The starting design is a 63-residue helical minibinder, modelled against the strands and nearby loops of Elicitor-responsive protein 3 from flowering plants.

Target: MVMGTLEVLLVAAKGLENTDFLNNMDPYAIITCRTQEQRSSTASGMGSEPEWNETFVFTVSDDVEELVIKLMDSDPMSDGDFVGETTIPLEPVFVKGRVPPTIYNVVKDEEYHGEIKIGLTFFPEVALSLSKIDHNVFV

Starting design: RVYSEAFRRGAGLLRQFRRQKRRMSPGDAAAQFEAIKRVAAHYYPLMDPEERAIIRRLLEEAQ

Structure prediction before any mutation:
């Protein structure tokens, strides 16, 4: 059953310094919600302190419990190098409706590899608002 | 000039979708657009008339 829509704000990261080429890091994020994957833009020129301020939207059902965010370093010679990941439980945003931008640890091989700042907003399924807007917007 | 947060969030989603849909299958892009419209519908009543007009244009451009 669809519970609603999750809005994920990817703000920034810092301390992503565990590569051989720290001043050449071009990070991007892969955000996974159950079976759906979305990719951020590549942050260029900031090394281990990327800033995105990008928003992602996922339709969520009642079996969705967590969001996984993997940080990758863009590499022209490959599909990118894994920097680390974080797993964010979604119960708090389902209960509160909003989690303000919060810092989460980025982890690789059970070690700290930096921090990422993520905001969450949950929109419960509301049929009335969609029917009114969809009909009028395109006529 | 200064736009409301509701507008910035809605417009940001639509502009970002336009950039990202090139990397999506048509089915995935259609599903994502429907989800974005649901979020935009929550923000739309909070916008002023000028902001709403811009959102409507962005919606047309994102199809």

The structures and every shift in binding described here come from computation, and none has been checked by experiment.

On binder helix 1, Arg9 forms a salt bridge with target Glu7, while Gln16 and Gln20 hydrogen-bond to the target's backbone. On helix 2, Gln32 bonds to the backbone of target Val57, and Val39, His42 and Tyr43 gather around target Phe123. Binder Lys37 and Leu59 lie against target Phe138. Each mutant is compared with the parent sequence, meaning the best design so far.

## Mutant 1: R38P

What happens when proline replaces Arg38 in binder helix 2?

Result: Predicted affinity falls. A salt bridge with target Glu125 gives way to packing against target Leu128. Binder Lys37 also leaves target Phe138, while binder Arg19 pairs with target Glu54. Proline lacks the backbone hydrogen that helices use for bonding, so a disturbed helix is a plausible cause.

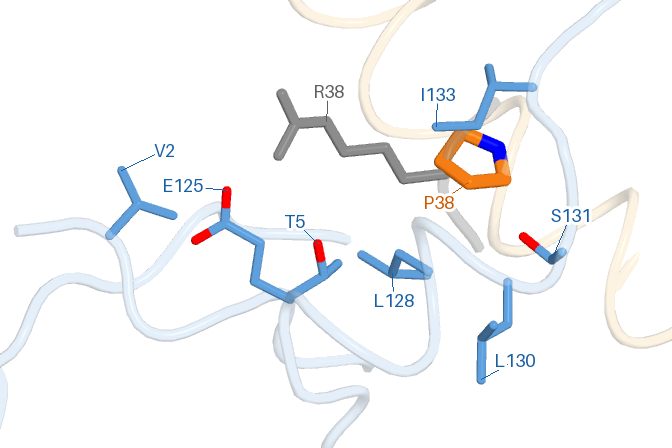
R38P near target Glu125 and Leu128, with the old side chain gray, the new one orange and target residues blue. The close-ups each come from a single predicted structure, whose polar contacts are dashed; only those that persist from model to model count as bonds in the text.

## Mutant 2: Q32M

Can methionine stand in for Gln32 on binder helix 2?

Result: Q32M lowers predicted affinity. Glutamine hydrogen-bonds to the backbone of target Val57, and methionine has no amide to do the same. That may explain the loss, though the mutant's placement is too uncertain to show its contacts.

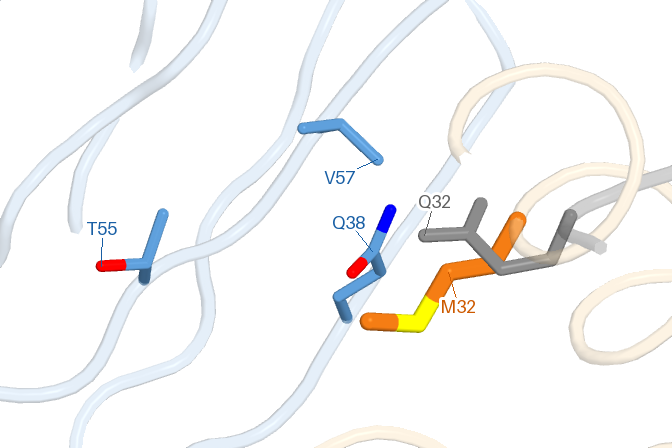
Q32M beside target Gln38, Thr55 and Val57.

## Mutant 3: Q32E

How does glutamate fare at the same binder position?

Result: Predicted affinity falls sharply. No reliable bound arrangement emerges, so the explanation rests on chemistry. Glutamate has glutamine's shape, but its charged side chain cannot donate a hydrogen bond and may be costly to bury against the backbone of target Val57.

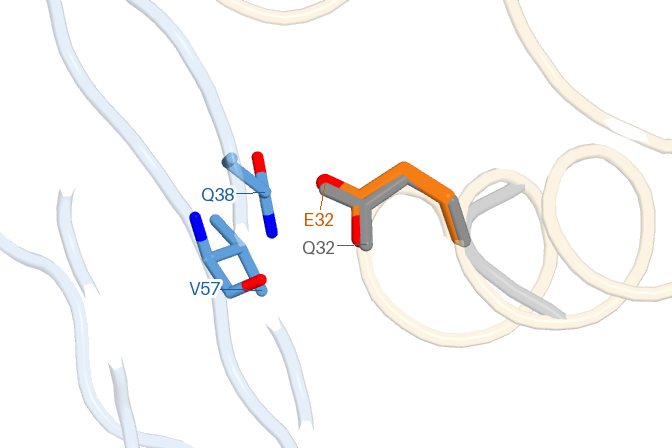
Q32E laid onto the parent's pose, near target Gln38 and Val57.

## Mutant 4: L59Y

What does tyrosine do in place of Leu59 on binder helix 3?

Result: Predicted affinity holds about level. Both side chains rest against target Phe138, although binder Lys37 loses its contact with that ring in the mutant. The site appears to accept either bulky residue.

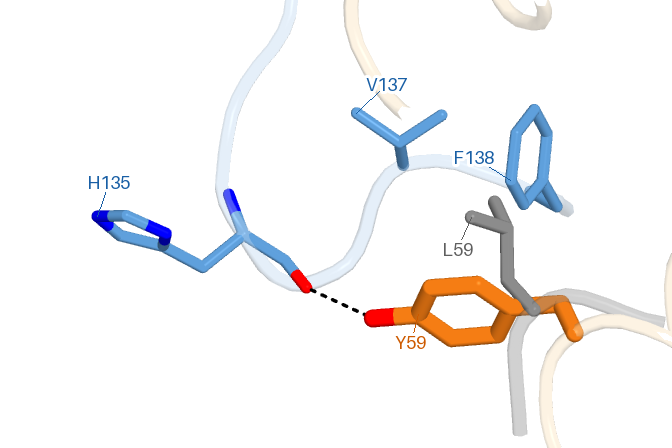
L59Y with target His135, Val137 and Phe138.

## Mutant 5: V39L

What follows when Val39 on binder helix 2 grows to leucine?

Result: The mutation brings a fall in predicted affinity. Leucine keeps valine's contacts with target Thr5, Val57 and Phe123 and also reaches target Glu7. However, binder Gln20 and Gln32 lose their bonds to the target's backbone, and binder Tyr43 stops packing against Glu7. The extra bulk may push its neighbours out of position.

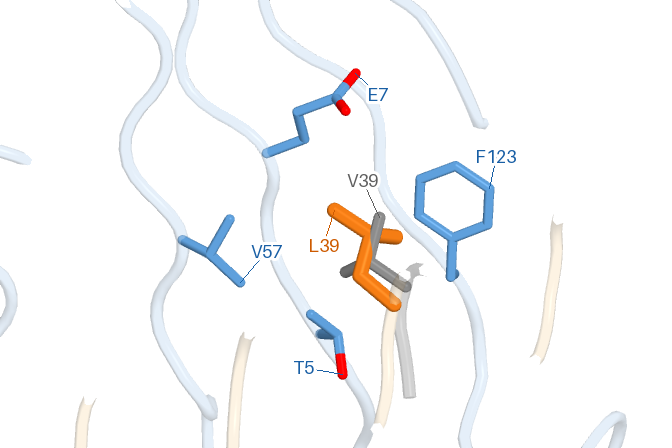
V39L among target Thr5, Glu7, Val57 and Phe123.

## Mutant 6: Q20L

Does exchanging Gln20 on binder helix 1 for leucine matter?

Result: There is little change in predicted affinity. The hydrogen bond to the backbone of target Arg39 disappears, and leucine finds no lasting partner. That bond seems to contribute little in this parent sequence.

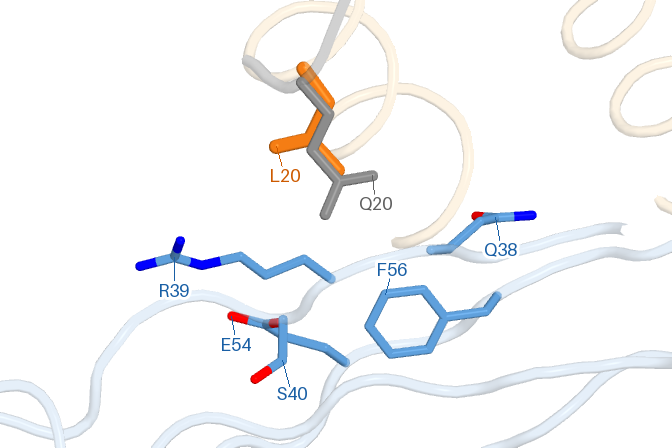
Q20L near target Arg39, Glu54 and Phe56.

## Mutant 7: Q20F

What if binder Gln20 becomes phenylalanine?

Result: Predicted affinity stays about the same. The ring trades the bond to target Arg39 for contact with target Ser41. Binder Glu5 and Arg19 gain salt bridges with target Arg98 and Glu54 respectively, while binder Arg38 loses its own. These shifts may offset one another.

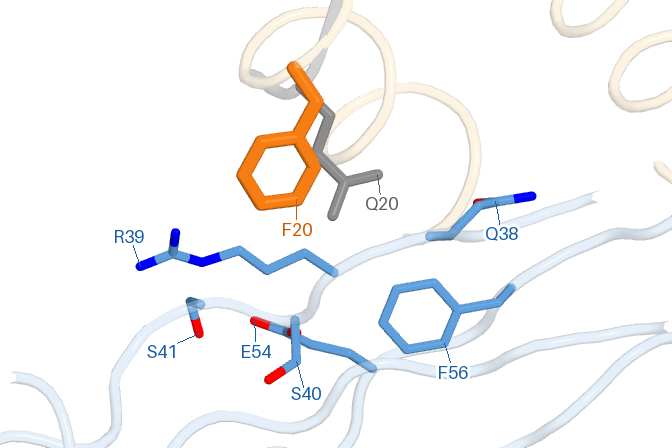
Q20F near target Arg39, Ser41 and Glu54.

## Mutant 8: K37H

How does histidine compare with Lys37 on binder helix 2?

Result: The two give similar predicted affinity. Histidine keeps the contact with target Phe138. Binder Ile55 joins it there, and binder Tyr44 meets target Val137 and Val139, but this added packing brings no evident benefit.

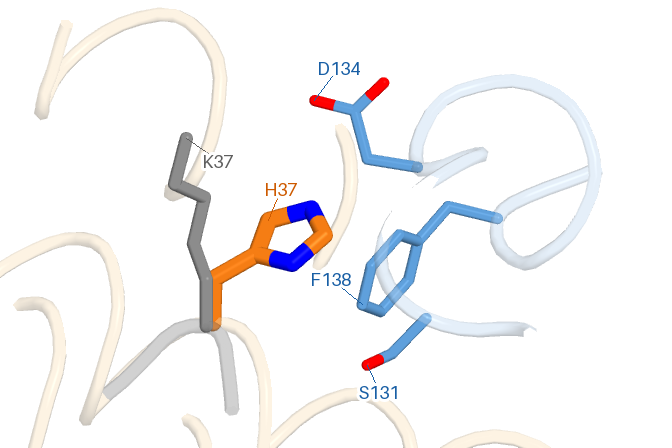
K37H beside target Ser131, Asp134 and Phe138.

## Mutant 9: V39N

Can asparagine take the place of binder Val39?

Result: Predicted affinity falls. Valine nestles among target Thr5, Val57 and Phe123, whereas the mutant cannot be positioned with confidence. A polar amide is probably a poor match for this largely nonpolar patch.

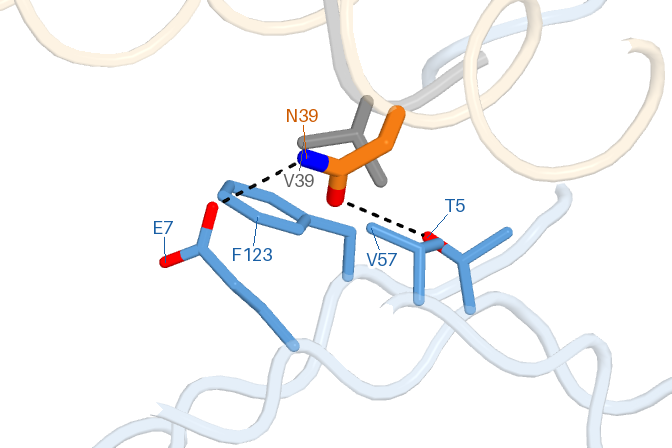
V39N with target Thr5, Val57 and Phe123.

## Mutant 10: G12L

What happens when Gly12 on binder helix 1 becomes leucine?

Result: Predicted affinity rises, and G12L enters the parent sequence. Glycine makes no consistent contact, but leucine lies against target Thr55, as binder Gln16 now does too. Binder Leu13 loses target Val57, and binder Gln20 loses its bond to target Arg39. The new packing, perhaps helped by leucine's greater preference for helices, apparently outweighs those losses.

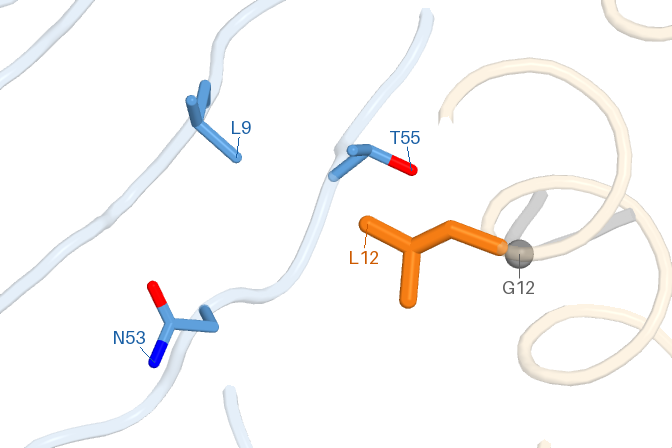
G12L near target Leu9, Asn53 and Thr55.

## Mutant 11: Q32N

What is the effect of shortening binder Gln32 to asparagine?

Result: With Q32N, predicted affinity falls. The bond to the backbone of target Val57 survives, yet contacts along helix 1 change: binder Leu12 leaves target Thr55, while binder Gln20 and Arg23 gain bonds to the target's backbone. The shorter amide may keep its bond only by shifting the binder, suggesting that reach matters alongside chemistry.

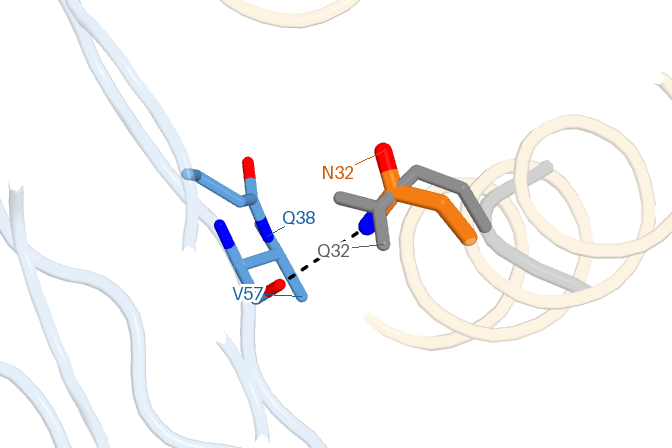
Q32N beside target Gln38 and Val57.

## Mutant 12: E5W

How does tryptophan fare in place of Glu5 on binder helix 1?

Result: Predicted affinity falls steeply. In this parent sequence, Glu5 forms a salt bridge with target Arg98. Tryptophan gives that up without settling on the target, and binder Leu12 and Gln16 stop packing against target Thr55. The charge pair may help hold this end of the helix in place.

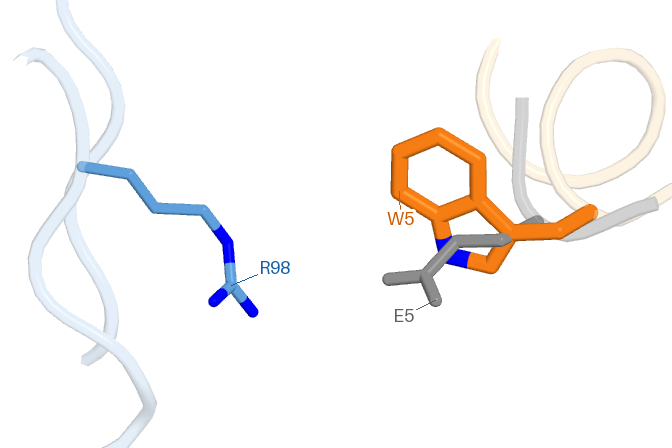
E5W near target Arg98.

## Mutant 13: I36V

What comes of trimming Ile36 on binder helix 2 to valine?

Result: I36V raises predicted affinity and is carried forward with G12L. Isoleucine sits against target Val57, which valine only grazes. The contacts do not explain the gain, though a smaller residue might ease crowding.

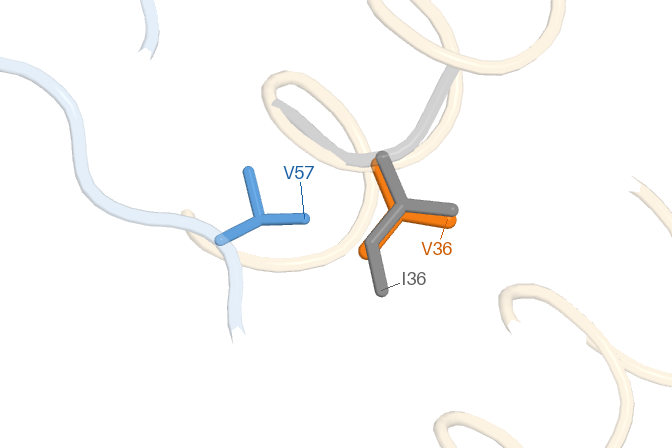
I36V beside target Val57.

## Mutant 14: Q16S

What if serine replaces Gln16 on binder helix 1?

Result: Predicted affinity rises greatly, so Q16S joins the parent sequence. Serine gives up packing against target Glu54 but still touches target Thr55 and bonds to its backbone. Binder Leu12 now reaches target Asn53, and binder Gln20 gains hydrogen bonds to target Glu54 and the Thr55 backbone. The short side chain probably lets the helix sit closer to this strand.

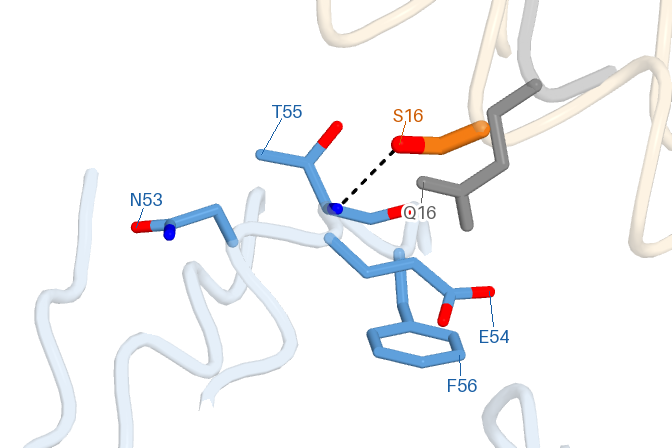
Q16S along target Asn53, Glu54, Thr55 and Phe56.

## Mutant 15: K37L

Does leucine in place of binder Lys37 make a difference?

Result: Predicted affinity is essentially unchanged. Leucine retains target Phe138 and adds target Ile133 and His135, while binder Tyr44 and Arg56 engage target Val139. As with histidine, extra contact near the target's C-terminus seems to count for little.

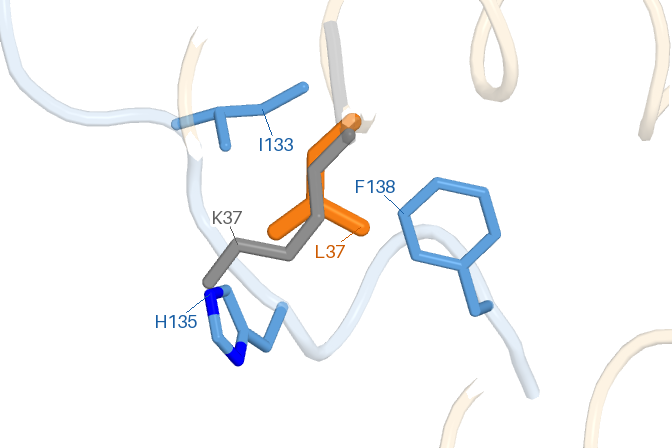
K37L with target Ile133, His135 and Phe138.

## Mutant 16: K37S

How does the binder respond when Lys37 becomes serine?

Result: K37S leaves predicted affinity about where it is. Serine exchanges target Phe138 for target Ser129 and Leu130, with a hydrogen bond between its backbone and that of Leu130. Binder Phe33, Glu34 and Arg38 gain contacts nearby. This part of the target appears to allow several comparable arrangements.

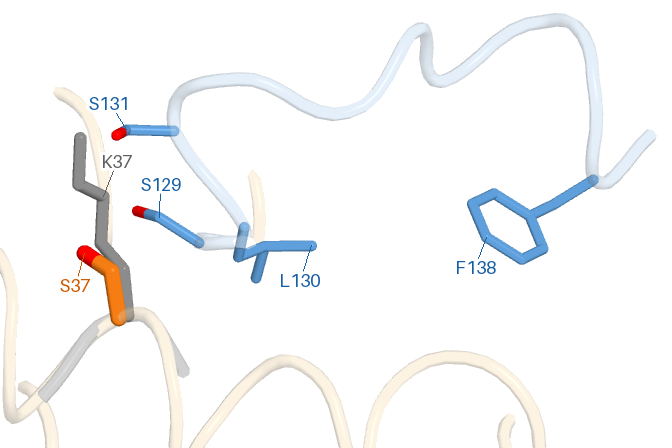
K37S near target Ser129, Leu130, Ser131 and Phe138.

## Mutant 17: Q20W

What does tryptophan do in place of binder Gln20?

Result: The fall in predicted affinity is large. Tryptophan keeps the contact with target Phe56 and the backbone bond to target Thr55, and adds target Gln38, but the hydrogen bond to target Glu54 is lost. Binder Leu13 gains contacts with the strand as binder Val36 leaves target Val57. Leucine and phenylalanine are tolerated here in the starting design, where Gln20 lacks the Glu54 bond. Glutamine may therefore matter more alongside binder Ser16, or tryptophan may simply be too large.

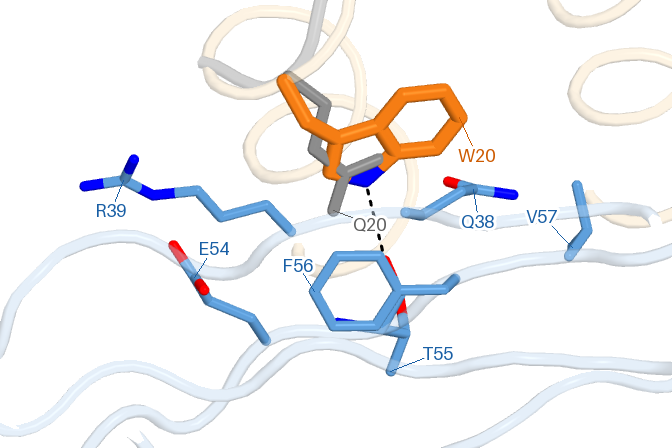
Q20W among target Gln38, Glu54, Thr55 and Phe56.

## The best design and what the target wants

The best design is mutant 14, which combines G12L, I36V and Q16S and has far higher predicted affinity than the start.

Final design: RVYSEAFRRGALLLRSFRRQKRRMSPGDAAAQFEAVKRVAAHYYPLMDPEERAIIRRLLEEAQ

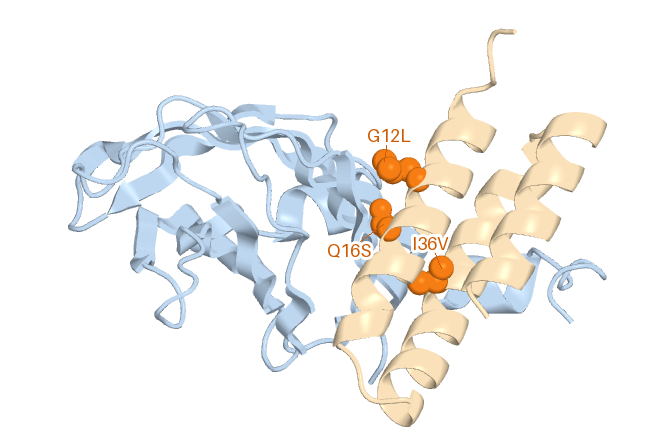
The final complex, with the target pale blue, the binder pale orange and side chains that differ from the start as orange spheres.

The predictions favor a binder that fits closely along target Asn53 to Val57. On binder helix 1, that means leucine for packing at 12, a small hydrogen-bonding serine at 16 and, alongside it, glutamine at 20. They also favor keeping the acidic binder Glu5. Binder Arg9 and Tyr43 both bond to target Glu7 in the confidently modelled final interface, although no mutant tests them.

On binder helix 2, the preferred residues are glutamine at 32, whose neutral amide reaches the backbone of target Val57, and compact valines at 36 and 39. Binder positions 37 and 59, near target Phe138, tolerate the substitutions tried without rewarding them. The predictions argue against proline at binder position 38, tryptophan at 5 or 20, a larger or polar residue at 39, and an acidic, nonpolar or shorter one at 32.